Researcher: The target is bacterial 50S ribosomal protein L20, with this sequence: MPRAKSSVVSRKRHKKVLKLAKGYYGAKSKLWIARINAAARNNGINYSKMMNGLKKAGVQVNRKMLADLAVNDTKAFNDLVDVAKGQLN

The starting design is an 85-residue minibinder: DKEKEEMRKLLEEYFEKFEELIKKSNFDEFEKKILIVLVYLFIHKAKEFKSFSDMKSKLEEFLNALEKIVKNDKLDVKALNKFIQ

In silico complex, binder last:
Amino acid sequence: MPRAKSSVVSRKRHKKVLKLAKGYYGAKSKLWIARINAAARNNGINYSKMMNGLKKAGVQVNRKMLADLAVNDTKAFNDLVDVAKGQLN
Amino acid sequence: DKEKEEMRKLLEEYFEKFEELIKKSNFDEFEKKILIVLVYLFIHKAKEFKSFSDMKSKLEEFLNALEKIVKNDKLDVKALNKFIQ
């Protein structure tokens, strides 16, 4: 997988998994949902509750972006989970 | 790759402005977390711009929208959603 060649020590792009979904990002939301759900479970919540909590917070984020954050920016994803959890309780 | 470096610096500059606005706001800690999450989402979206001028224009639009939210003391999440779609 191509990566930026300069010292990108803090970020890895594991495009191998995303290549399995190539060409489908606008049409194949099941892969994005599976990604989001797996990451949400690592944080003690599931996909449905995460989406409901974000909706209650008024945050309109698409599944493609959430799936990308789940893989590429765990801190941002965890903060989104925190927002969702706070809205659910 | 001089333009890419300038775009990175621009993102960092505006991210600091967004953080400072939120930190100095009268919102409670949970409301501030909602705002910072929207900033993260916007920054993630802003990395997709291919030109410095397009990125800067959008960063300024987001800053103006965030400034209005903080000044009005009303958490208007919908005003920011357009930037993260």

How does it sit on the target?

Modeller: Every structure and binding effect here is computed by a predictive model, not measured. The binder's second helix supplies most of the interface. Its F30, I34 and V37 gather around target V83, while its L38 and L41 cover target V59, V61, M65 and L80. Binder K33 pairs with target D79 and D82, binder Y40 lies over target A76 and D79, and binder H44 and K45 reach target M65. Near the binder's C-terminus, V77, N81 and Q85 meet the target loop from G58 to Q60.

Researcher: Is the I34T variant predicted to be the better binder here?

Modeller: No, it is predicted to be far worse than the start. Binder I34 rests against target V83, which threonine only grazes. Binder V37 also loses target V83, and binder Y40 and H44 lose their packing against target D79 and M65 respectively. A smaller, polar side chain probably loosens the seating of the whole helix.

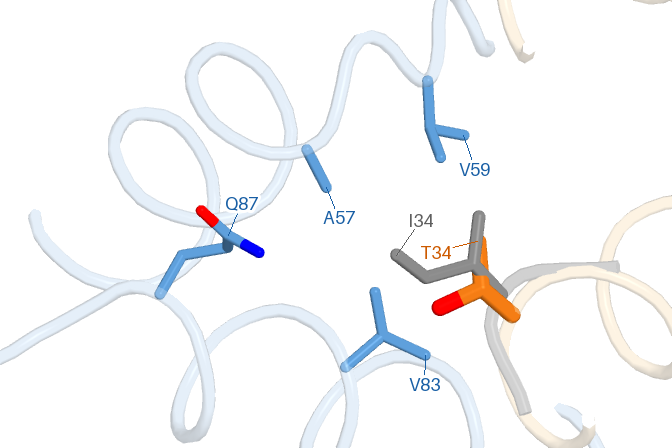
I34T near target V59, V83 and Q87, with the old side chain gray, the new one orange and target residues blue. The close-ups each come from a single predicted structure, whose polar contacts are dashed; the text goes by what most predictions agree on, which may be fewer bonds.

Researcher: I only have budget for variants that improve binding. Does K45V qualify?

Modeller: It doesn't; predicted binding goes down. Binder K45 lies against target M65, whereas valine hardly reaches it. Lysine has a long hydrocarbon stem beneath its charge, and that reach seems more useful here than a short hydrophobic branch.

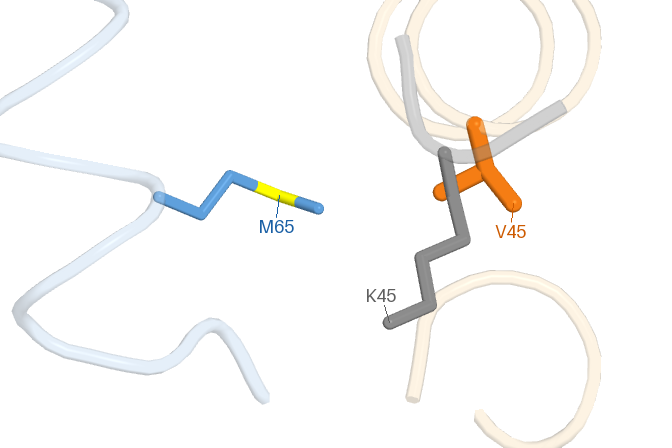
K45V beside target M65.

Researcher: Which direction does affinity move with F30L and K33L together?

Modeller: Sharply downward, in the prediction. Binder F30 covers target V83, G86 and Q87, and binder K33 forms salt bridges to target D79 and D82. With both leucines, the binder cannot be placed reliably. Losing the broad ring, the charge or both could be responsible.

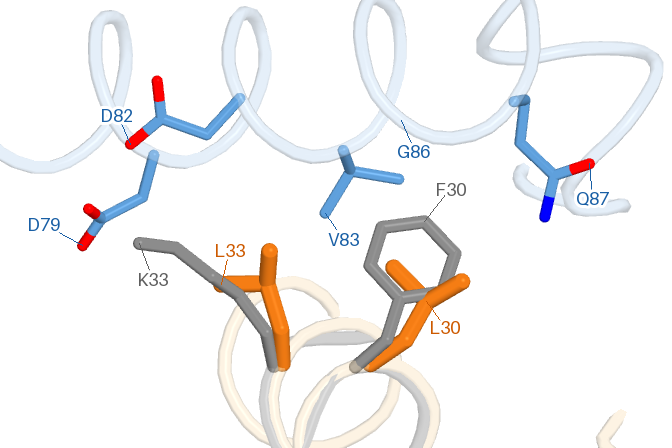
F30L and K33L laid onto the earlier design's pose, with target D79, D82, V83, G86 and Q87.

Researcher: Does V37M with Q85E hurt binding?

Modeller: Yes, it is predicted to hurt badly. Binder V37 nestles among target D79, L80 and V83, and binder Q85 hydrogen-bonds to target Q60. The variant has no dependable bound arrangement. Methionine may be too long for the valine's space, but its effect cannot be separated from that of the added negative charge.

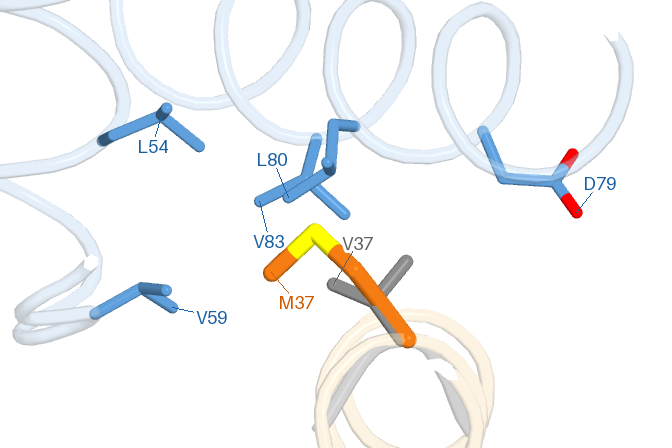
V37M overlaid on the earlier design's pose, near target D79, L80 and V83.

Researcher: Judge the K33R variant: does binding drop?

Modeller: Yes, modelled binding drops. Arginine keeps the salt bridges to target D79 and D82 and the contact with target V83, but its packing shifts from D79 to D82. Charge alone is apparently not enough, and the broad, flat tip of arginine may fit less well than lysine's.

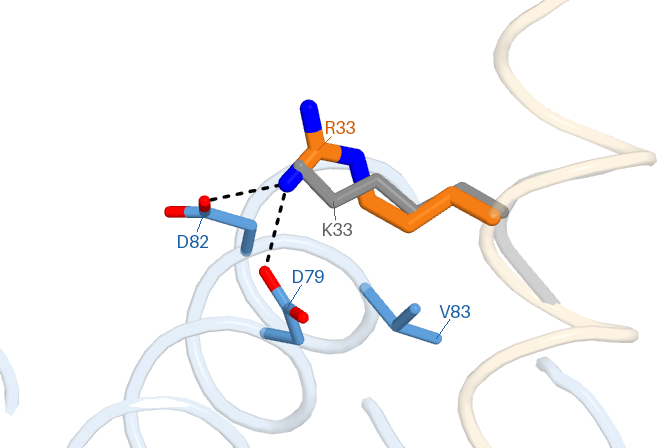
K33R with target D79, D82 and V83.

Researcher: Would K74V be preferred over the running best for engaging the target?

Modeller: No, the running best, still the starting design, is expected to bind far better. Neither residue at this binder loop position makes a lasting target contact, so the contacts don't explain the loss.

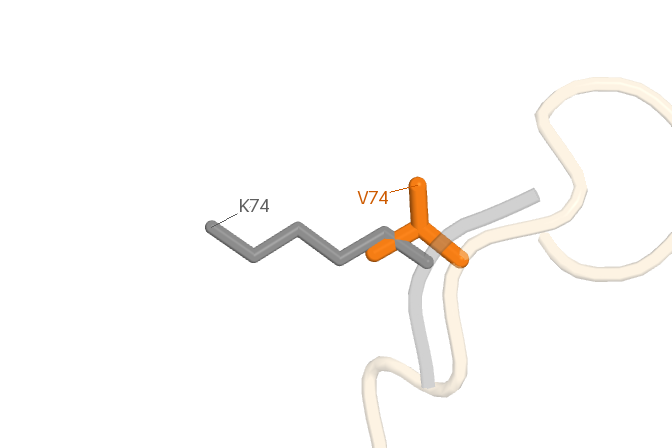
K74V, with no target residue close enough to draw.

Researcher: Is the variant with Y40H and N81L predicted to be the better binder?

Modeller: No, predicted far worse. Histidine hydrogen-bonds to target D79 but gives up the tyrosine's packing against target A76 and D79. Leucine cannot make binder N81's hydrogen bonds to the backbone of target G58 and Q60, and only skims that loop. Binder L38, L41 and Q85 lose their loop contacts too, while binder L41 gains target L69 and binder I84 gains target M65. This suggests a shift away from the loop, though neither replacement can be blamed alone.

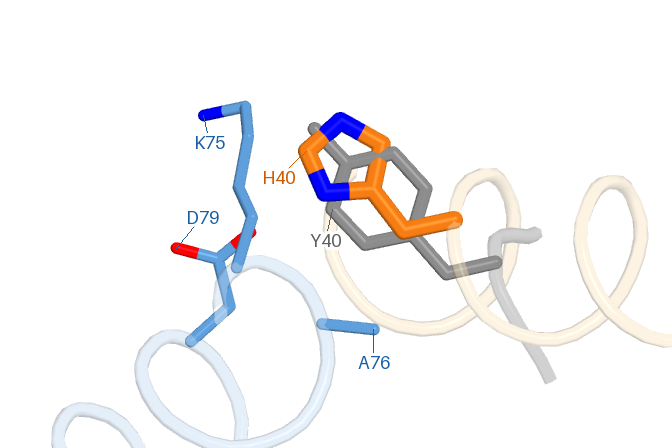
Y40H with target K75, A76 and D79.

Researcher: Does K2P with L38F earn a place in my budget?

Modeller: It does; predicted binding goes up, and both replacements carry forward into the running best. Binder position 2 has no stable target contact before or after. Binder F38 sits against target V59 as leucine did, and the gain comes despite the loss of a hydrogen bond from binder Q85 to target Q60. The larger ring may cover target V59 more fully, but a contribution from the proline cannot be excluded.

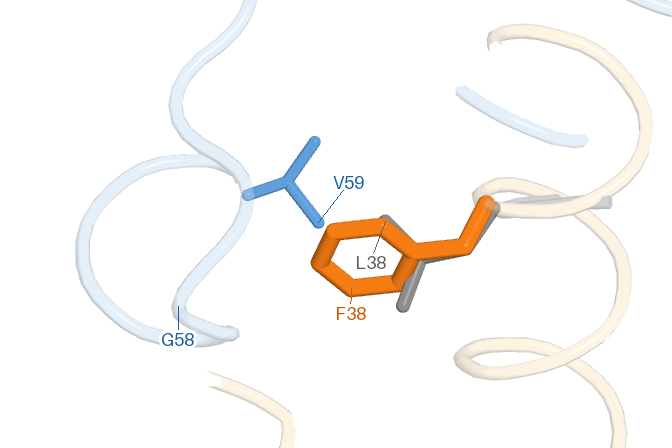
L38F beside target G58 and V59.

Researcher: Which way does affinity move with K4R and E16S?

Modeller: Nowhere much; computed affinity stays about level, so neither is kept. Both lie in the binder's first helix, and neither the old nor the new side chains engage the target consistently.

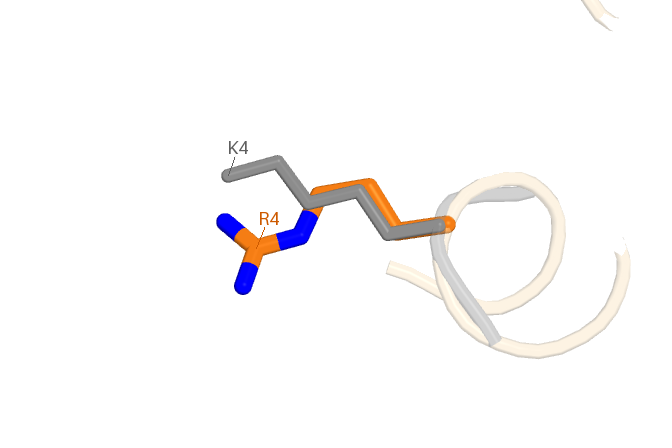
K4R, with no target residue within drawing range.

Researcher: Do F30Y and L41Y together hurt binding?

Modeller: Yes, predicted binding suffers greatly. Binder Y30 still lies against target V83 and G86, and now hydrogen-bonds to target Q87 and the V83 backbone. Binder Y41 keeps target M65 and L80 but trades V61 for V59 and L66. Binder K33 gains packing with target D82, while binder K45 loses target M65 and binder Q85 loses a bond to the target Q60 backbone. A bulky, polar-tipped residue may disturb the hydrophobic patch, although either tyrosine could be at fault. New hydrogen bonds don't guarantee a gain.

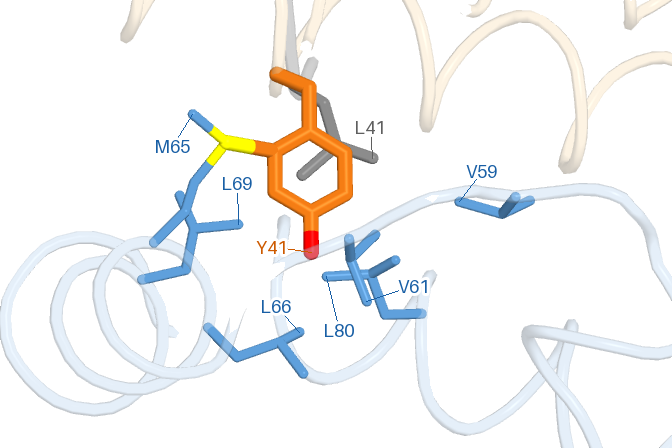
L41Y among target V59, V61, M65, L66 and L80.

Researcher: Judge E48Q: does binding drop?

Modeller: No, it is predicted to hold steady, and the running best stands. Position 48 is on the binder's second helix, but neither glutamate nor glutamine holds a target contact, so this charge seems to matter little.

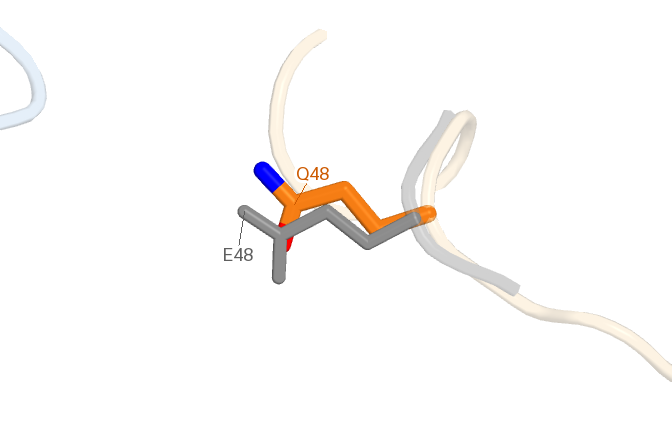
E48Q, with no target residue near enough to show.

Researcher: Would D54E be preferred over the running best?

Modeller: No; neither is expected to bind appreciably better. The replacement lengthens an acidic side chain in the binder's third helix, with no settled target contact either way.

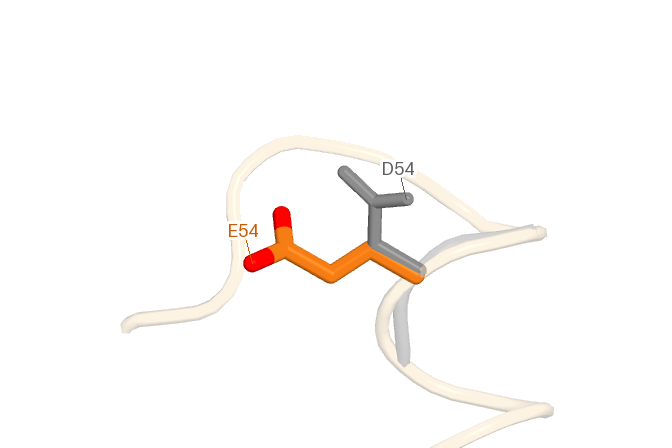
D54E, with no target residue close enough to appear.

Researcher: Is D54E combined with E5R predicted to be the better binder?

Modeller: No, predicted comparable, and neither is retained. E5R reverses a charge in the binder's first helix, but both positions remain without a regular partner on the target.

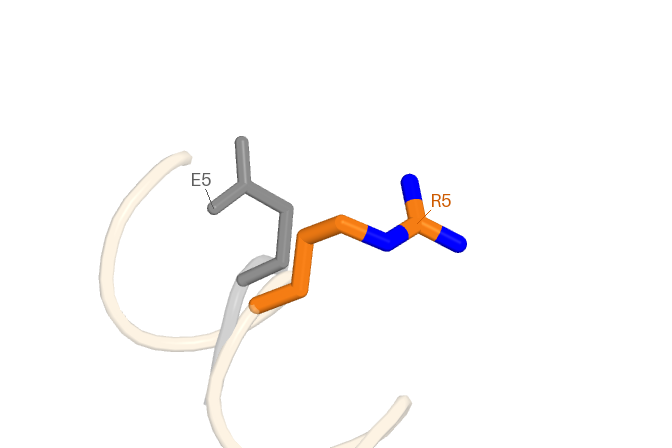
E5R, with no target residue near enough to draw.

Researcher: Does F38R qualify for my budget?

Modeller: It doesn't; predicted binding falls steeply. The ring of binder F38 leans on target V59, and with arginine no trustworthy placement emerges. Leucine and phenylalanine are both accommodated here, which suggests that this nonpolar spot resists a charged group.

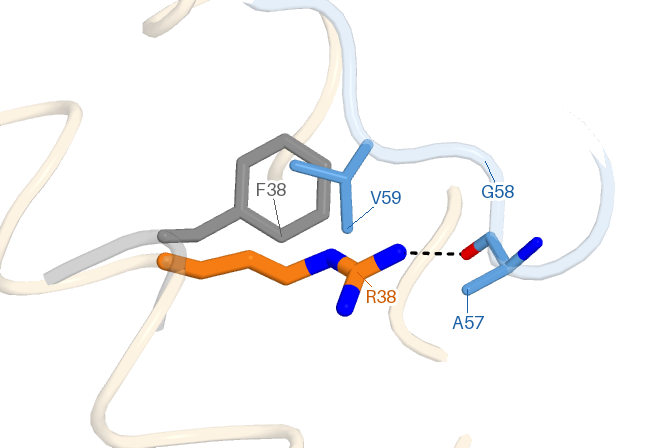
F38R with target A57, G58 and V59.

Researcher: Which direction does affinity move with K33N?

Modeller: Far downward, as modelled. Short, neutral asparagine loses the salt bridges to target D79 and D82 and only brushes target V83, which binder F30 also stops packing against. Taken with K33R, this implies that the site favors lysine's combination of charge, reach and slim shape.

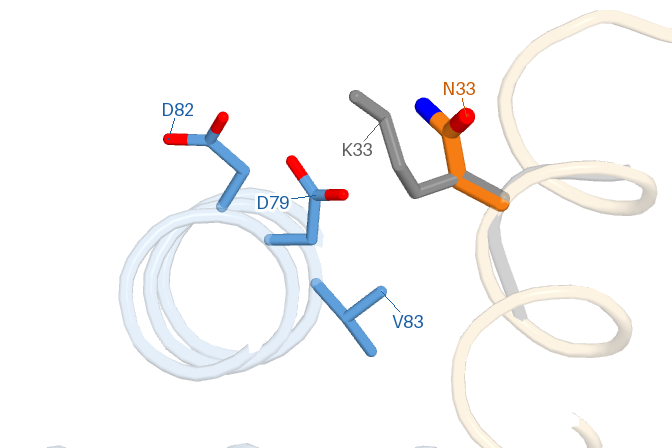
K33N near target D79, D82 and V83.

Researcher: Does V37W hurt binding?

Modeller: Yes, severely, according to the prediction. Valine fits against target D79, L80 and V83, whereas the tryptophan variant finds no convincing way to dock. Its double ring is probably too big for the middle of the interface, consistent with the variant containing V37M.

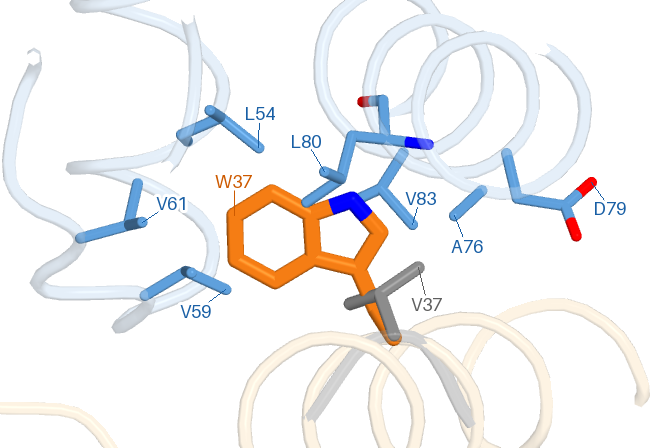
V37W laid onto the earlier design's pose, among target V59, D79, L80 and V83.

Researcher: Judge Y40W with L41K: does binding drop?

Modeller: Yes, predicted binding drops a long way. In the running best, binder Y40 hydrogen-bonds to target K75 and D79 and covers target A76, while binder L41 meets target V61, M65 and L80. The variant's position is too uncertain to assign contacts. Burying lysine in that hydrophobic patch is a plausible cost, but the larger tryptophan may contribute.

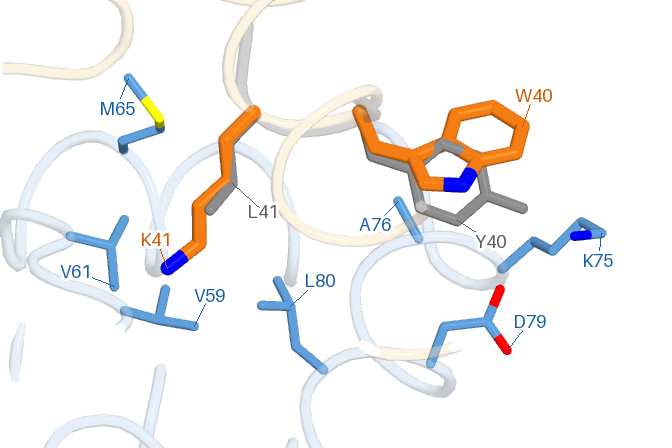
Y40W and L41K overlaid on the earlier design's pose, with target V61, M65, K75, D79 and L80.

Researcher: Would Y40E be preferred over the running best?

Modeller: Yes, it is predicted to bind better, and it joins K2P and L38F. Glutamate keeps the tyrosine's packing against target A76 and D79 and exchanges its hydrogen bonds for a salt bridge with target K75. It also brings a negative charge near target D79, but the attraction presumably outweighs that repulsion.

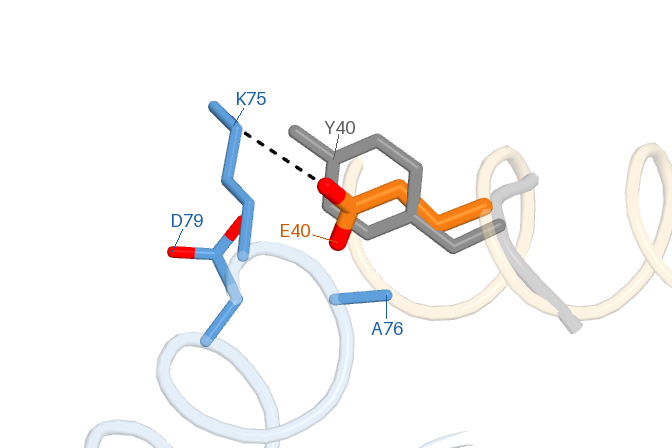
Y40E with target K75, A76 and D79.

Researcher: Is M55I predicted to be the better binder?

Modeller: No, predicted comparable, so methionine stays. This exchanges one hydrophobic residue for another in the binder's third helix, and neither has a persistent target contact.

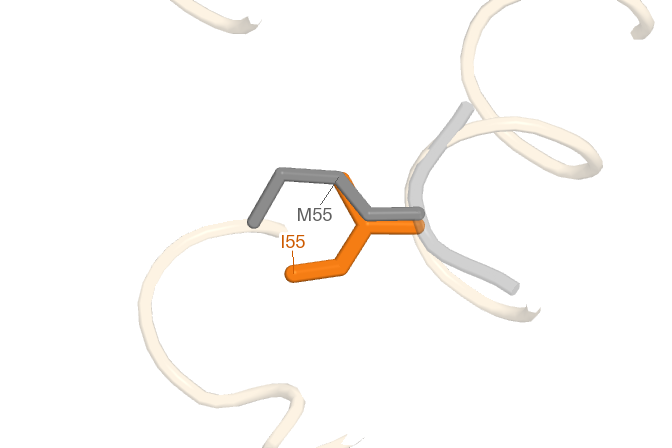
M55I, with no target residue close enough to show.

Researcher: Which design is best overall?

Modeller: The one carrying K2P, L38F and Y40E, which has a confidently modelled interface and is predicted to bind far better than the start. Its sequence is: DPEKEEMRKLLEEYFEKFEELIKKSNFDEFEKKILIVFVELFIHKAKEFKSFSDMKSKLEEFLNALEKIVKNDKLDVKALNKFIQ

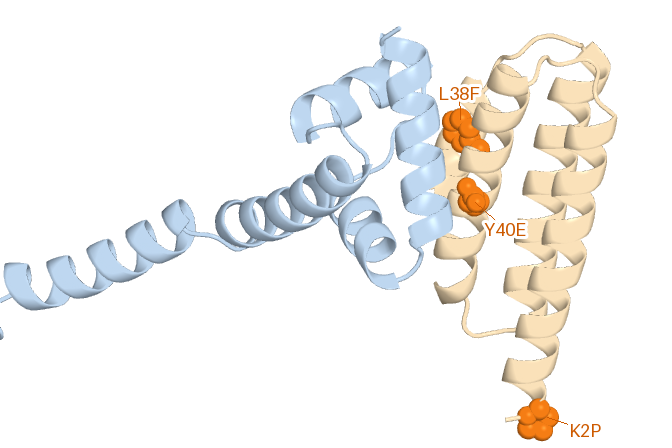
The whole final complex, with the target pale blue, the binder pale orange and the K2P, L38F and Y40E side chains as orange spheres.

Researcher: What does this target want from a binder?

Modeller: The predictions favor a closely fitted hydrophobic helix face. Binder F30, I34 and a compact V37 surround target V83, binder L41 fills the patch of target V61, M65 and L80, and a nonpolar residue at binder position 38, phenylalanine in the best design, covers target V59.

Alongside that face they favor complementary charges, with binder K33 opposite target D79 and D82 and binder E40 opposite target K75. The best design also keeps the long binder K45 against target M65, binder H44 hydrogen-bonded to target D68, and binder N81 bonded to the target loop's backbone, though those last two are never tested alone.

They disfavor shortening binder residues 33, 34 or 45, arginine at 33 or 38, bulk at 37 and, for unexplained reasons, valine at 74. On the weaker evidence of paired replacements, they also argue against tyrosine or lysine at binder position 41, and against replacing binder F30 or N81.